# Fitting a minibinder to a basic surface on an ECF-type sigma factor sensor

This site mixes small hydrophobic patches with many lysines and arginines, so a binder has to cover nonpolar surface without stranding the charges beside it. The target is a sensor of an ECF-type sigma factor from an unclassified Bacteroidota organism. Every structure and outcome here is computed, not measured.

Target sequence: MKIIVTLSLLAFLFTGVNAQPGEHHCKKREQIKAQKVAFLTEQLNLTVEEAQKFWPLYNDYTAKVEELEKERRKLVNQYDNDKGTLSDKEVAEIYVKLIEIDTKLFKTENEFRKDIKDILSIRKMMELQLAERKFKHELLNKIKHCGPGMPPE

Starting binder: SKKEKIKELQKKAEALEKLIYKKIEEYFKKKKKGGGDEDEVDKMFDEIMNLFDKYLDVQDEIEDLKEEQ

Predicted structure:
């Protein structure tokens, strides 16, 4: 029985963001998410207790926002692509859906703030806001120097 | 075909990349001048981030199609 081999394979799967050969490493969005996690970890100086409660909530929050923002971009693209053939009624339907997404984004953000207010101090909640803005600027600078197709580093 | 769709998406990604570079140059040029038009600079920044999200959506679609092959 090769228990050591089995444990090495399981550890490889558990430890490796992009540890699998090739295919997961190709997604630029996941690379950016990993860089954001590293950046926030450095900026927030979370305790172990804070981190254990914060990261599951933050990851759930950002997944919900990402899905809503992707849906929003799809609706805007639909309008841009089809505006010469859309009826006023169809445009109104798109507009209402955009408003609904913005409402959901606001609710999602407020729910997250409520979820973390008992986990982080108000100072760390402010630092989170600042760190997210700083990361976007760091990302823009990386795109400028390395291009959007190159891995941000 | 999937190969034709991938080529189409790659061309779209290249067009987005060129536009992103152009908008970034405009953004830093405008920000360097300063002068209190922070609303315009903020809108330019948001536009760049939105274009980058579109670029990432296209790249995600390309990678999804490659995995189907």
């Amino acid at each position: 029985m090769k228990i050591i081999v089995t444990l090495s394979l399981l550890a490889f799967l558990f430890t490796g963001v992009n540890a699998q050969p090739g295919e997961h490493h190709c997604k630029k969005r996941e690379q950016i998410k990993a860089q954001k996690v590293a950046f926030l970890t450095e900026q927030l100086n979370l305790t172990v207790e804070e981190a254990q409660k914060f990261w599951p909530l933050y990851n759930d929050y950002t997944a919900k926002v990402e899905e809503l923002e992707k849906e929003r971009r799809k609706l805007v693209n639909q309008y841009d692509n089809d505006k010469g053939t859309l009826s006023d009624k169809e445009v109104a339907e798109i507009y209402v859906k955009l408003i609904e997404i913005d409402t959901k984004l606001f609710k999602t953000e407020n729910e997250f703030r409520k979820d973390i207010k008992d986990i982080l101090s108000i100072r760390k909640m402010m630092e989170l806001q600042l760190a997210e803005r700083k990361f976007k600027h760091e990302l823009l600078n990386k795109i400028k120097h390395c291009g959007p197709g190159m891995p941000p580093e | 075909s999937k190969k034709e769709k991938i080529k189409e998406l790659q061309k779209k990604a290249e067009a987005l990349e060129k536009l992103i570079y152009k908008k970034i140059e405009e953004y830093f040029k405008k920000k360097k001048k300063g002068g209190g038009d922070e609303d315009e600079v903020d809108k330019m920044f948001d536009e760049i981030m939105n274009l980058f999200d579109k670029y990432l959506d296209v790249q995600d679609e390309i990678e999804d199609l490659k995995e189907e092959q």

The 69-residue binder uses two helices. Nonpolar side chains from both gather around target L140 and I143, while acidic ones on helix 2 face target R29 and R73. Each trial alters the parent sequence, meaning the best binder so far.

## Helix 1 along target L140 and K144

Trial 1, F28->N, is about as good a predicted binder as the parent sequence. Phenylalanine lies against target L140 and K144, whereas asparagine hydrogen-bonds to K144. The polar contact may offset the lost packing, but F28 stays.

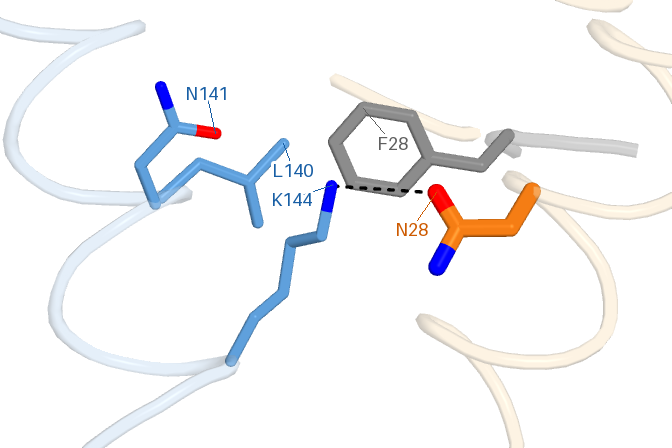
F28->N beside target L140, N141 and K144, with the old side chain gray, the new one orange and target residues blue. Only one of the repeated predictions is pictured each time, with dashes for its possible hydrogen bonds; the description keeps to bonds found in a majority of the models.

Trial 2, Y27->W, gives a poorer predicted binder. Both rings rest on target L140. Binder I24 now reaches L140 too, but binder Y21 loses target P148, so the larger ring may shift the helix without finding a new partner.

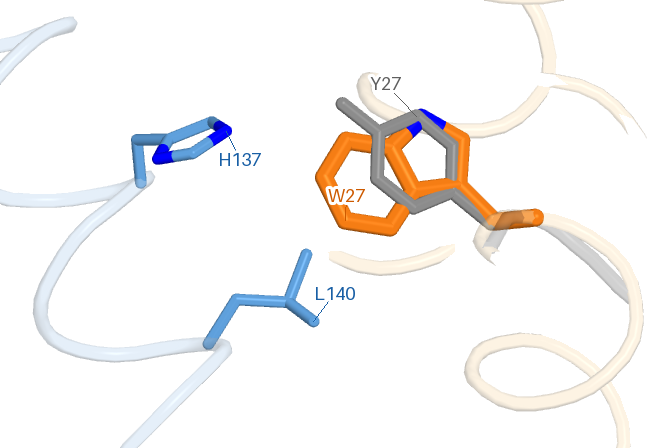
Y27->W near target H137 and L140, with the old binder laid onto the new pose.

With Y27->D, trial 3 is a far poorer predicted binder. Aspartate forms a salt bridge to target K144, but neither it nor binder F28 covers L140, and binder K31 ends up near the like charge of K144. An ion pair seems a poor trade for that nonpolar cover. Y27 stays.

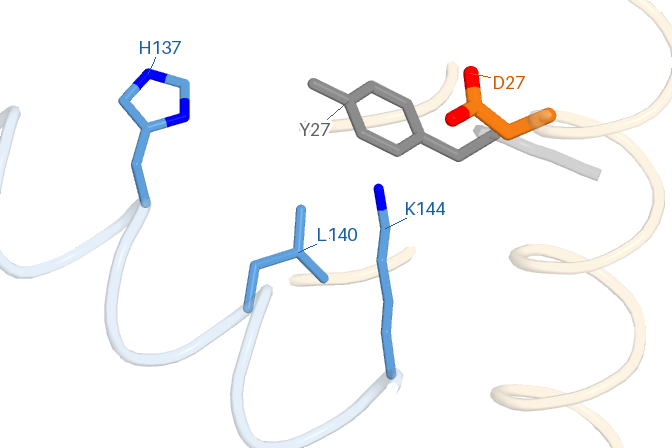
Y27->D with target H137, L140 and K144.

Trial 4, Y21->F, leaves predicted binding essentially unchanged. Removing the hydroxyl costs a hydrogen bond to the backbone of target G147, but the ring keeps G147 and P148 and adds I143 and K144. Binder L56 also loses target I32. Gains and losses appear to cancel, and Y21 is retained.

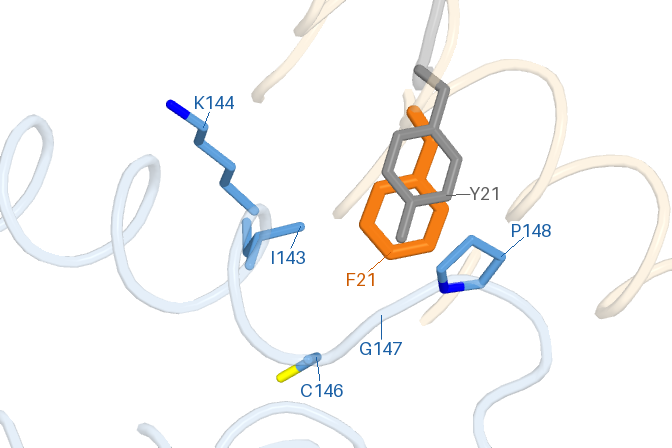
Y21->F among target I143, K144, C146, G147 and P148.

## Helix 2 from target L140 to R29

Trial 5 combines N50->E, F52->L, D57->Y and E63->W, and is a far poorer predicted binder. The complex cannot be placed reliably, so the new contacts are unknown. In the parent sequence, N50 and E63 make little or no contact, F52 sits against target I32, L139, I143 and P148, and D57 pairs with target R29 and R73. Losing those salt bridges is a plausible cause, though nothing isolates it.

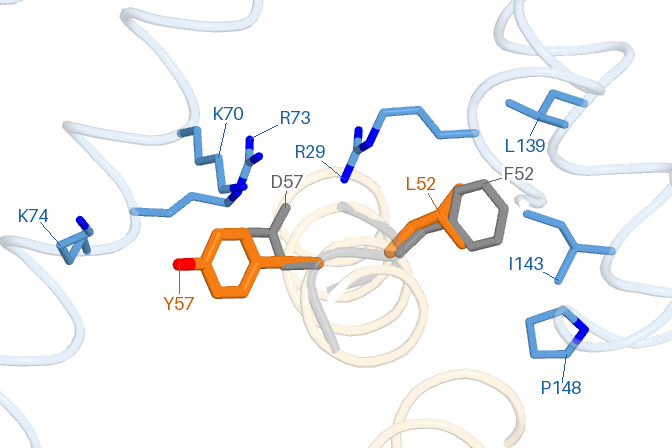
F52->L and D57->Y laid onto the earlier pose, near target R29, R73, L139 and I143.

Trial 6, Y55->D, is neither a better nor a poorer predicted binder. Tyrosine touches target P148, while aspartate finds no stable partner, and binder Y21 loses its hydrogen bond to target G147. These loop contacts seem to matter little. The substitution is not kept.

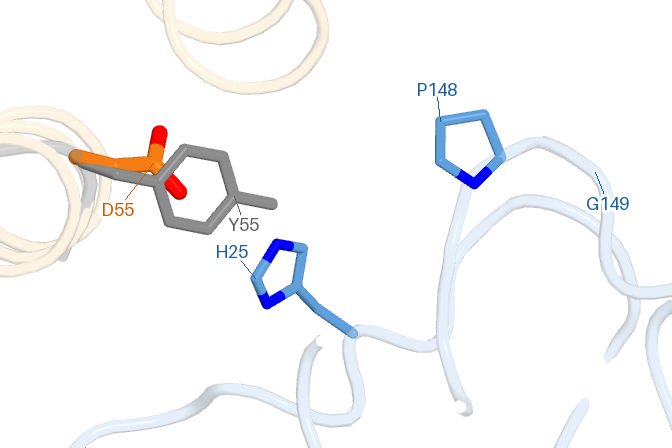
Y55->D near target H25, P148 and G149.

F45->W, K54->R, L56->V and D57->A together make trial 7 a much poorer predicted binder. No dependable pose emerges. K54 only grazes the target, but the other changes disturb F45 against target K136, H137 and L140, L56 against R29 and I32, and the D57 salt bridges. This trial cannot divide the blame.

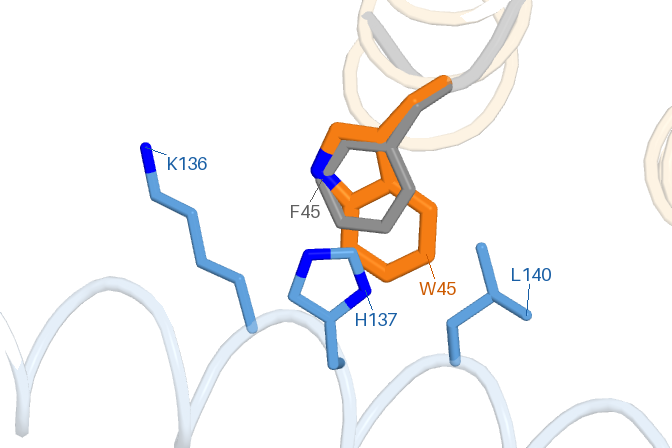
F45->W laid onto the earlier pose, beside target K136, H137 and L140.

Trial 8, with F28->M, F45->H, Y55->L and D57->P, is also a far poorer predicted binder, with an uncertain placement. It replaces aromatic side chains that touch target L140 or P148 and again removes the D57 charge. Proline may additionally distort helix 2, since it lacks a backbone NH.

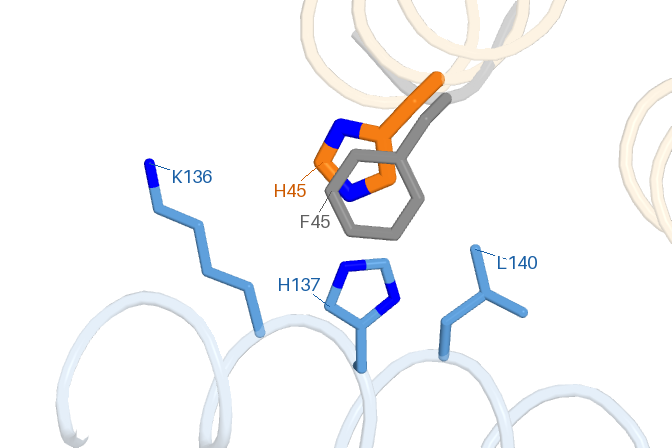
F45->H laid onto the earlier pose, with target K136, H137 and L140.

In trial 9, L56->V alone yields a far poorer predicted binder. Leucine reaches target R29 and I32, and with valine no pose is trustworthy. Valine is shorter and branches next to the backbone, which probably hurts both reach and helix stability. This substitution could by itself account for trial 7.

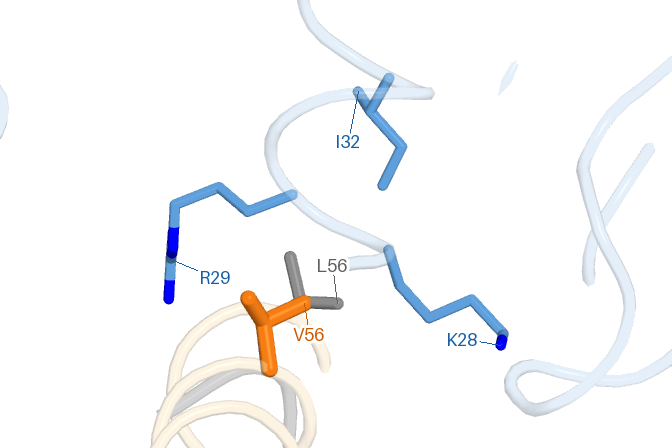
L56->V laid onto the earlier pose, facing target K28, R29 and I32.

Trial 10, D60->E, is a better predicted binder. Aspartate pairs with target R29. Glutamate keeps that salt bridge, lies along R29 and also reaches target K70, although binder L56 loses target I32. The extra methylene likely lets the same charge fit this basic patch more comfortably. E60 enters the parent sequence.

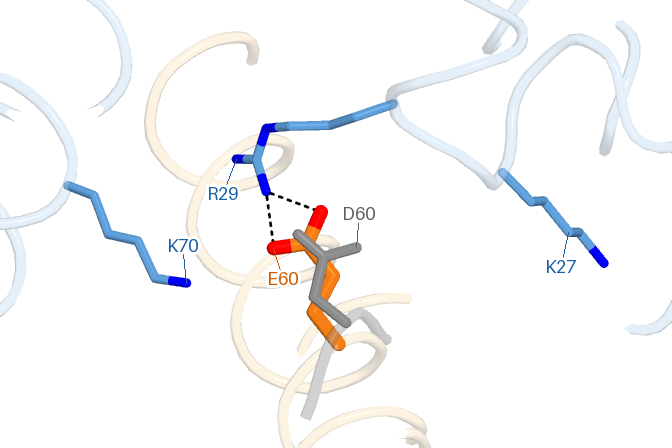
D60->E with target K27, R29 and K70.

## Packing around target H137, L140 and I32

F45->L in trial 11 produces a better predicted binder. Leucine keeps target K136 and L140, and exchanges H137 for R133. Binder Y27 and F28 now lie against H137, with Y27 also hydrogen-bonding to it. The smaller side chain apparently makes room for helix 1 to engage the histidine. L45 is carried forward.

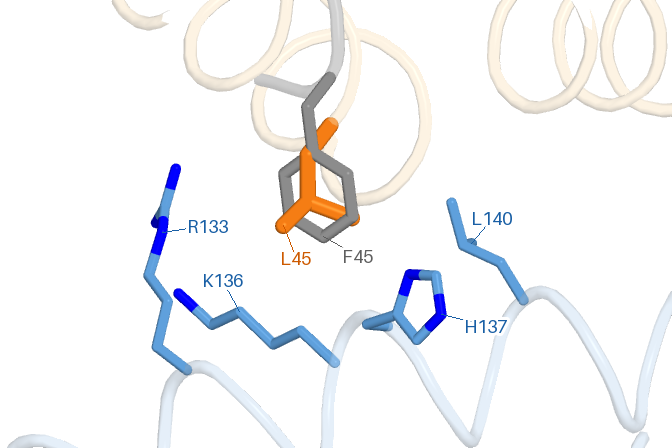
F45->L beside target R133, K136, H137 and L140.

Trial 12, L56->Y, is a poorer predicted binder. Like leucine in the current parent sequence, tyrosine contacts target K27 and R29, and it adds a hydrogen bond to the K27 backbone. Binder Y21 gains target K27 and binder M49 gains L140. However, binder I24, M49 and F52 lose target I143, L139 and I32, respectively. The rigid ring may disrupt more packing than its polar contact repays, so L56 stays.

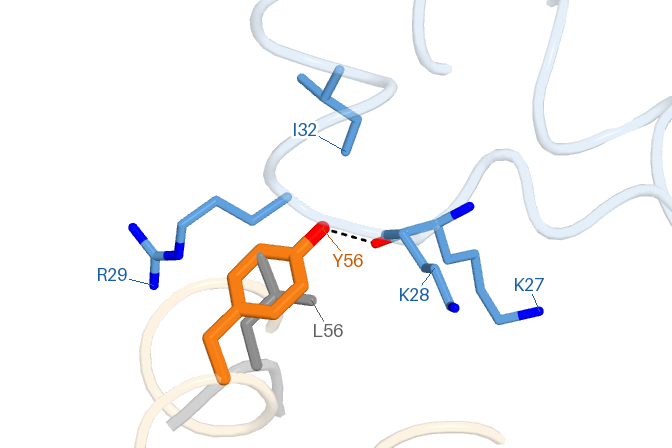
L56->Y near target K27, K28, R29 and I32.

I24->W makes trial 13 a far poorer predicted binder. Isoleucine nestles among target L140, I143 and K144. Tryptophan hydrogen-bonds to the L140 backbone but gives up I143. Binder Y27 and F28 lose their packing against target H137, which L45 picks up, and F28 also loses N141. The indole probably props helix 1 away, and I24 is retained.

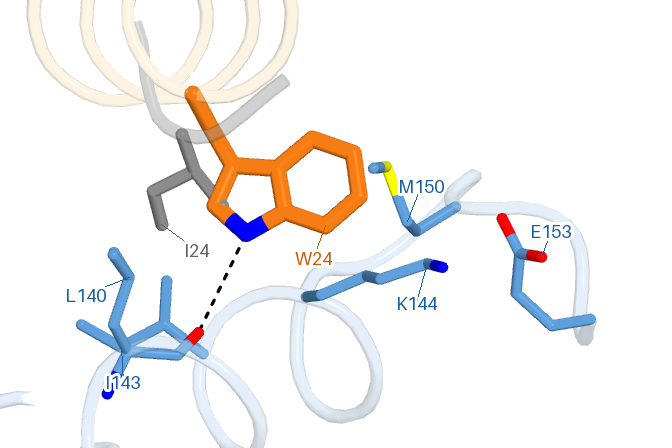
I24->W with target L140, I143, K144, M150 and E153.

Trial 14 brings K12->W, Y21->S, L45->F and E63->R, and the result is a much poorer predicted binder. Position 12 stays out of contact, serine barely reaches target P148 where tyrosine packed, and R63 puts a positive charge beside target K28. F45 reclaims target H137 while binder Y27 and F28 lose it, reversing trial 11. Any of the last three substitutions could contribute, and none is kept.

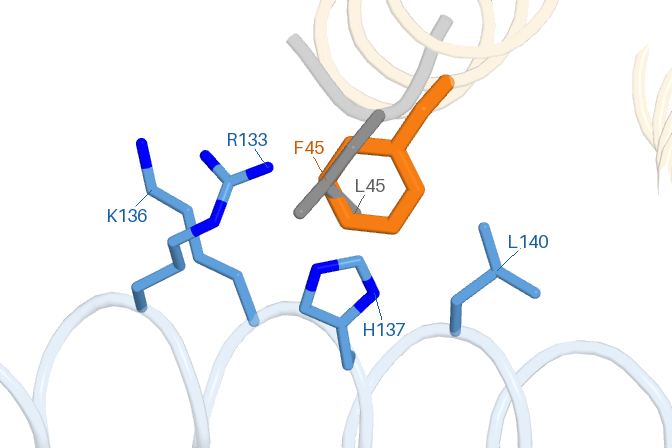
L45->F beside target R133, K136, H137 and L140.

## The loop at target K27 and the helix near N141

Trial 15, combining D42->S, F52->L, K54->H and L56->M, is a better predicted binder. Binder positions 42 and 46 lose salt bridges to target R133, and position 54 remains marginal. L52 keeps target I143 and trades I32 for K27, while M56 spans target K27, K28, R29 and I32. Binder E17 and Y21 also engage target K27. Flexible methionine may fit where short valine and rigid tyrosine do not, but no single substitution can take the credit. All four join the parent sequence.

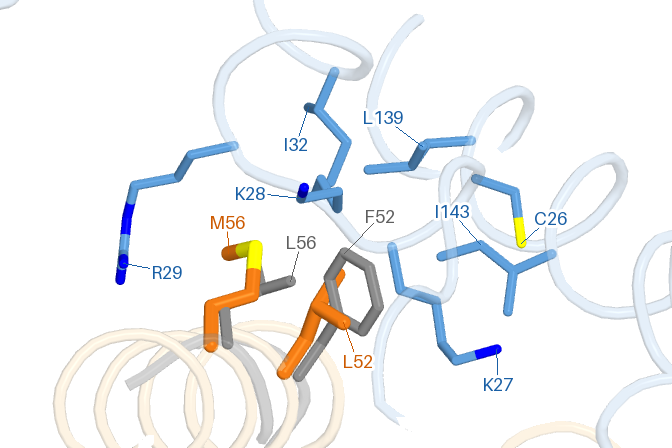
L56->M and F52->L among target K27, K28, R29, I32, L139 and I143.

Trial 16, F28->V, gives a far poorer predicted binder. Phenylalanine now covers target H137, L140, N141 and K144, whereas valine only brushes K144. Binder Y21 and K31 also lose packing against target K27 and H137, respectively. Unlike asparagine in trial 1, valine offers no hydrogen bond in return, and this parent sequence has more ring contacts to lose. F28 stays.

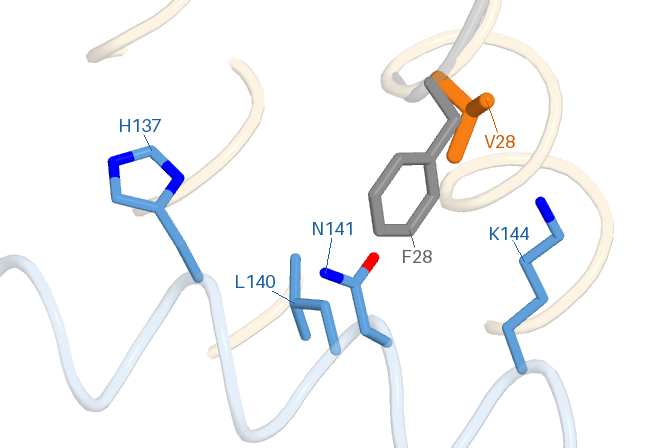
F28->V with target H137, L140, N141 and K144.

## What the target wants

The best design comes from trial 15 and carries D42->S, F45->L, F52->L, K54->H, L56->M and D60->E. It is a far better predicted binder than the start, with a confidently modelled interface.

Final binder: SKKEKIKELQKKAEALEKLIYKKIEEYFKKKKKGGGDEDEVSKMLDEIMNLLDHYMDVQEEIEDLKEEQ

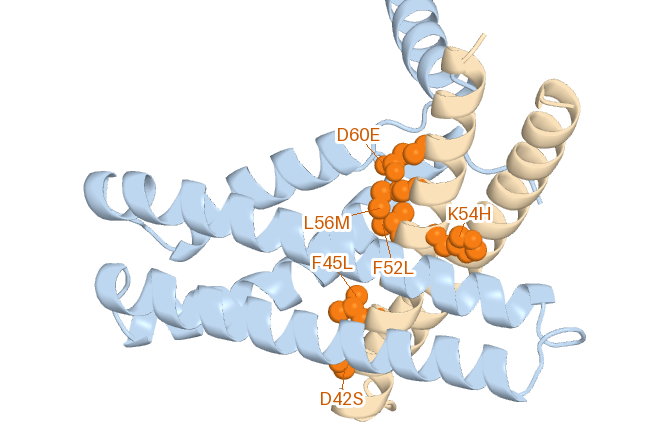
The final complex, with the target pale blue, the binder pale orange and side chains that differ from the start as orange spheres.

The predictions favor close nonpolar cover of target L139, L140 and I143, supplied by binder I24, Y27, F28, L45, I48, M49 and L52. Size matters here: isoleucine suits position 24, and leucine at 45 lets the rings at 27 and 28 meet target H137. Position 56 favors an aliphatic side chain with reach, such as leucine or methionine, while binder E17 and Y21 engage target K27.

The modelled basic patch takes acidic partners, with binder D53 and D57 facing target R29 and R73, and E60 facing R29. Only position 60 is tested alone, and it prefers glutamate to aspartate.

The predictions argue against tryptophan at 24 or 27, aspartate at 27, valine at 28 or 56, and tyrosine at 56. On this surface, a new hydrogen bond or salt bridge is not expected to help if it costs the surrounding packing.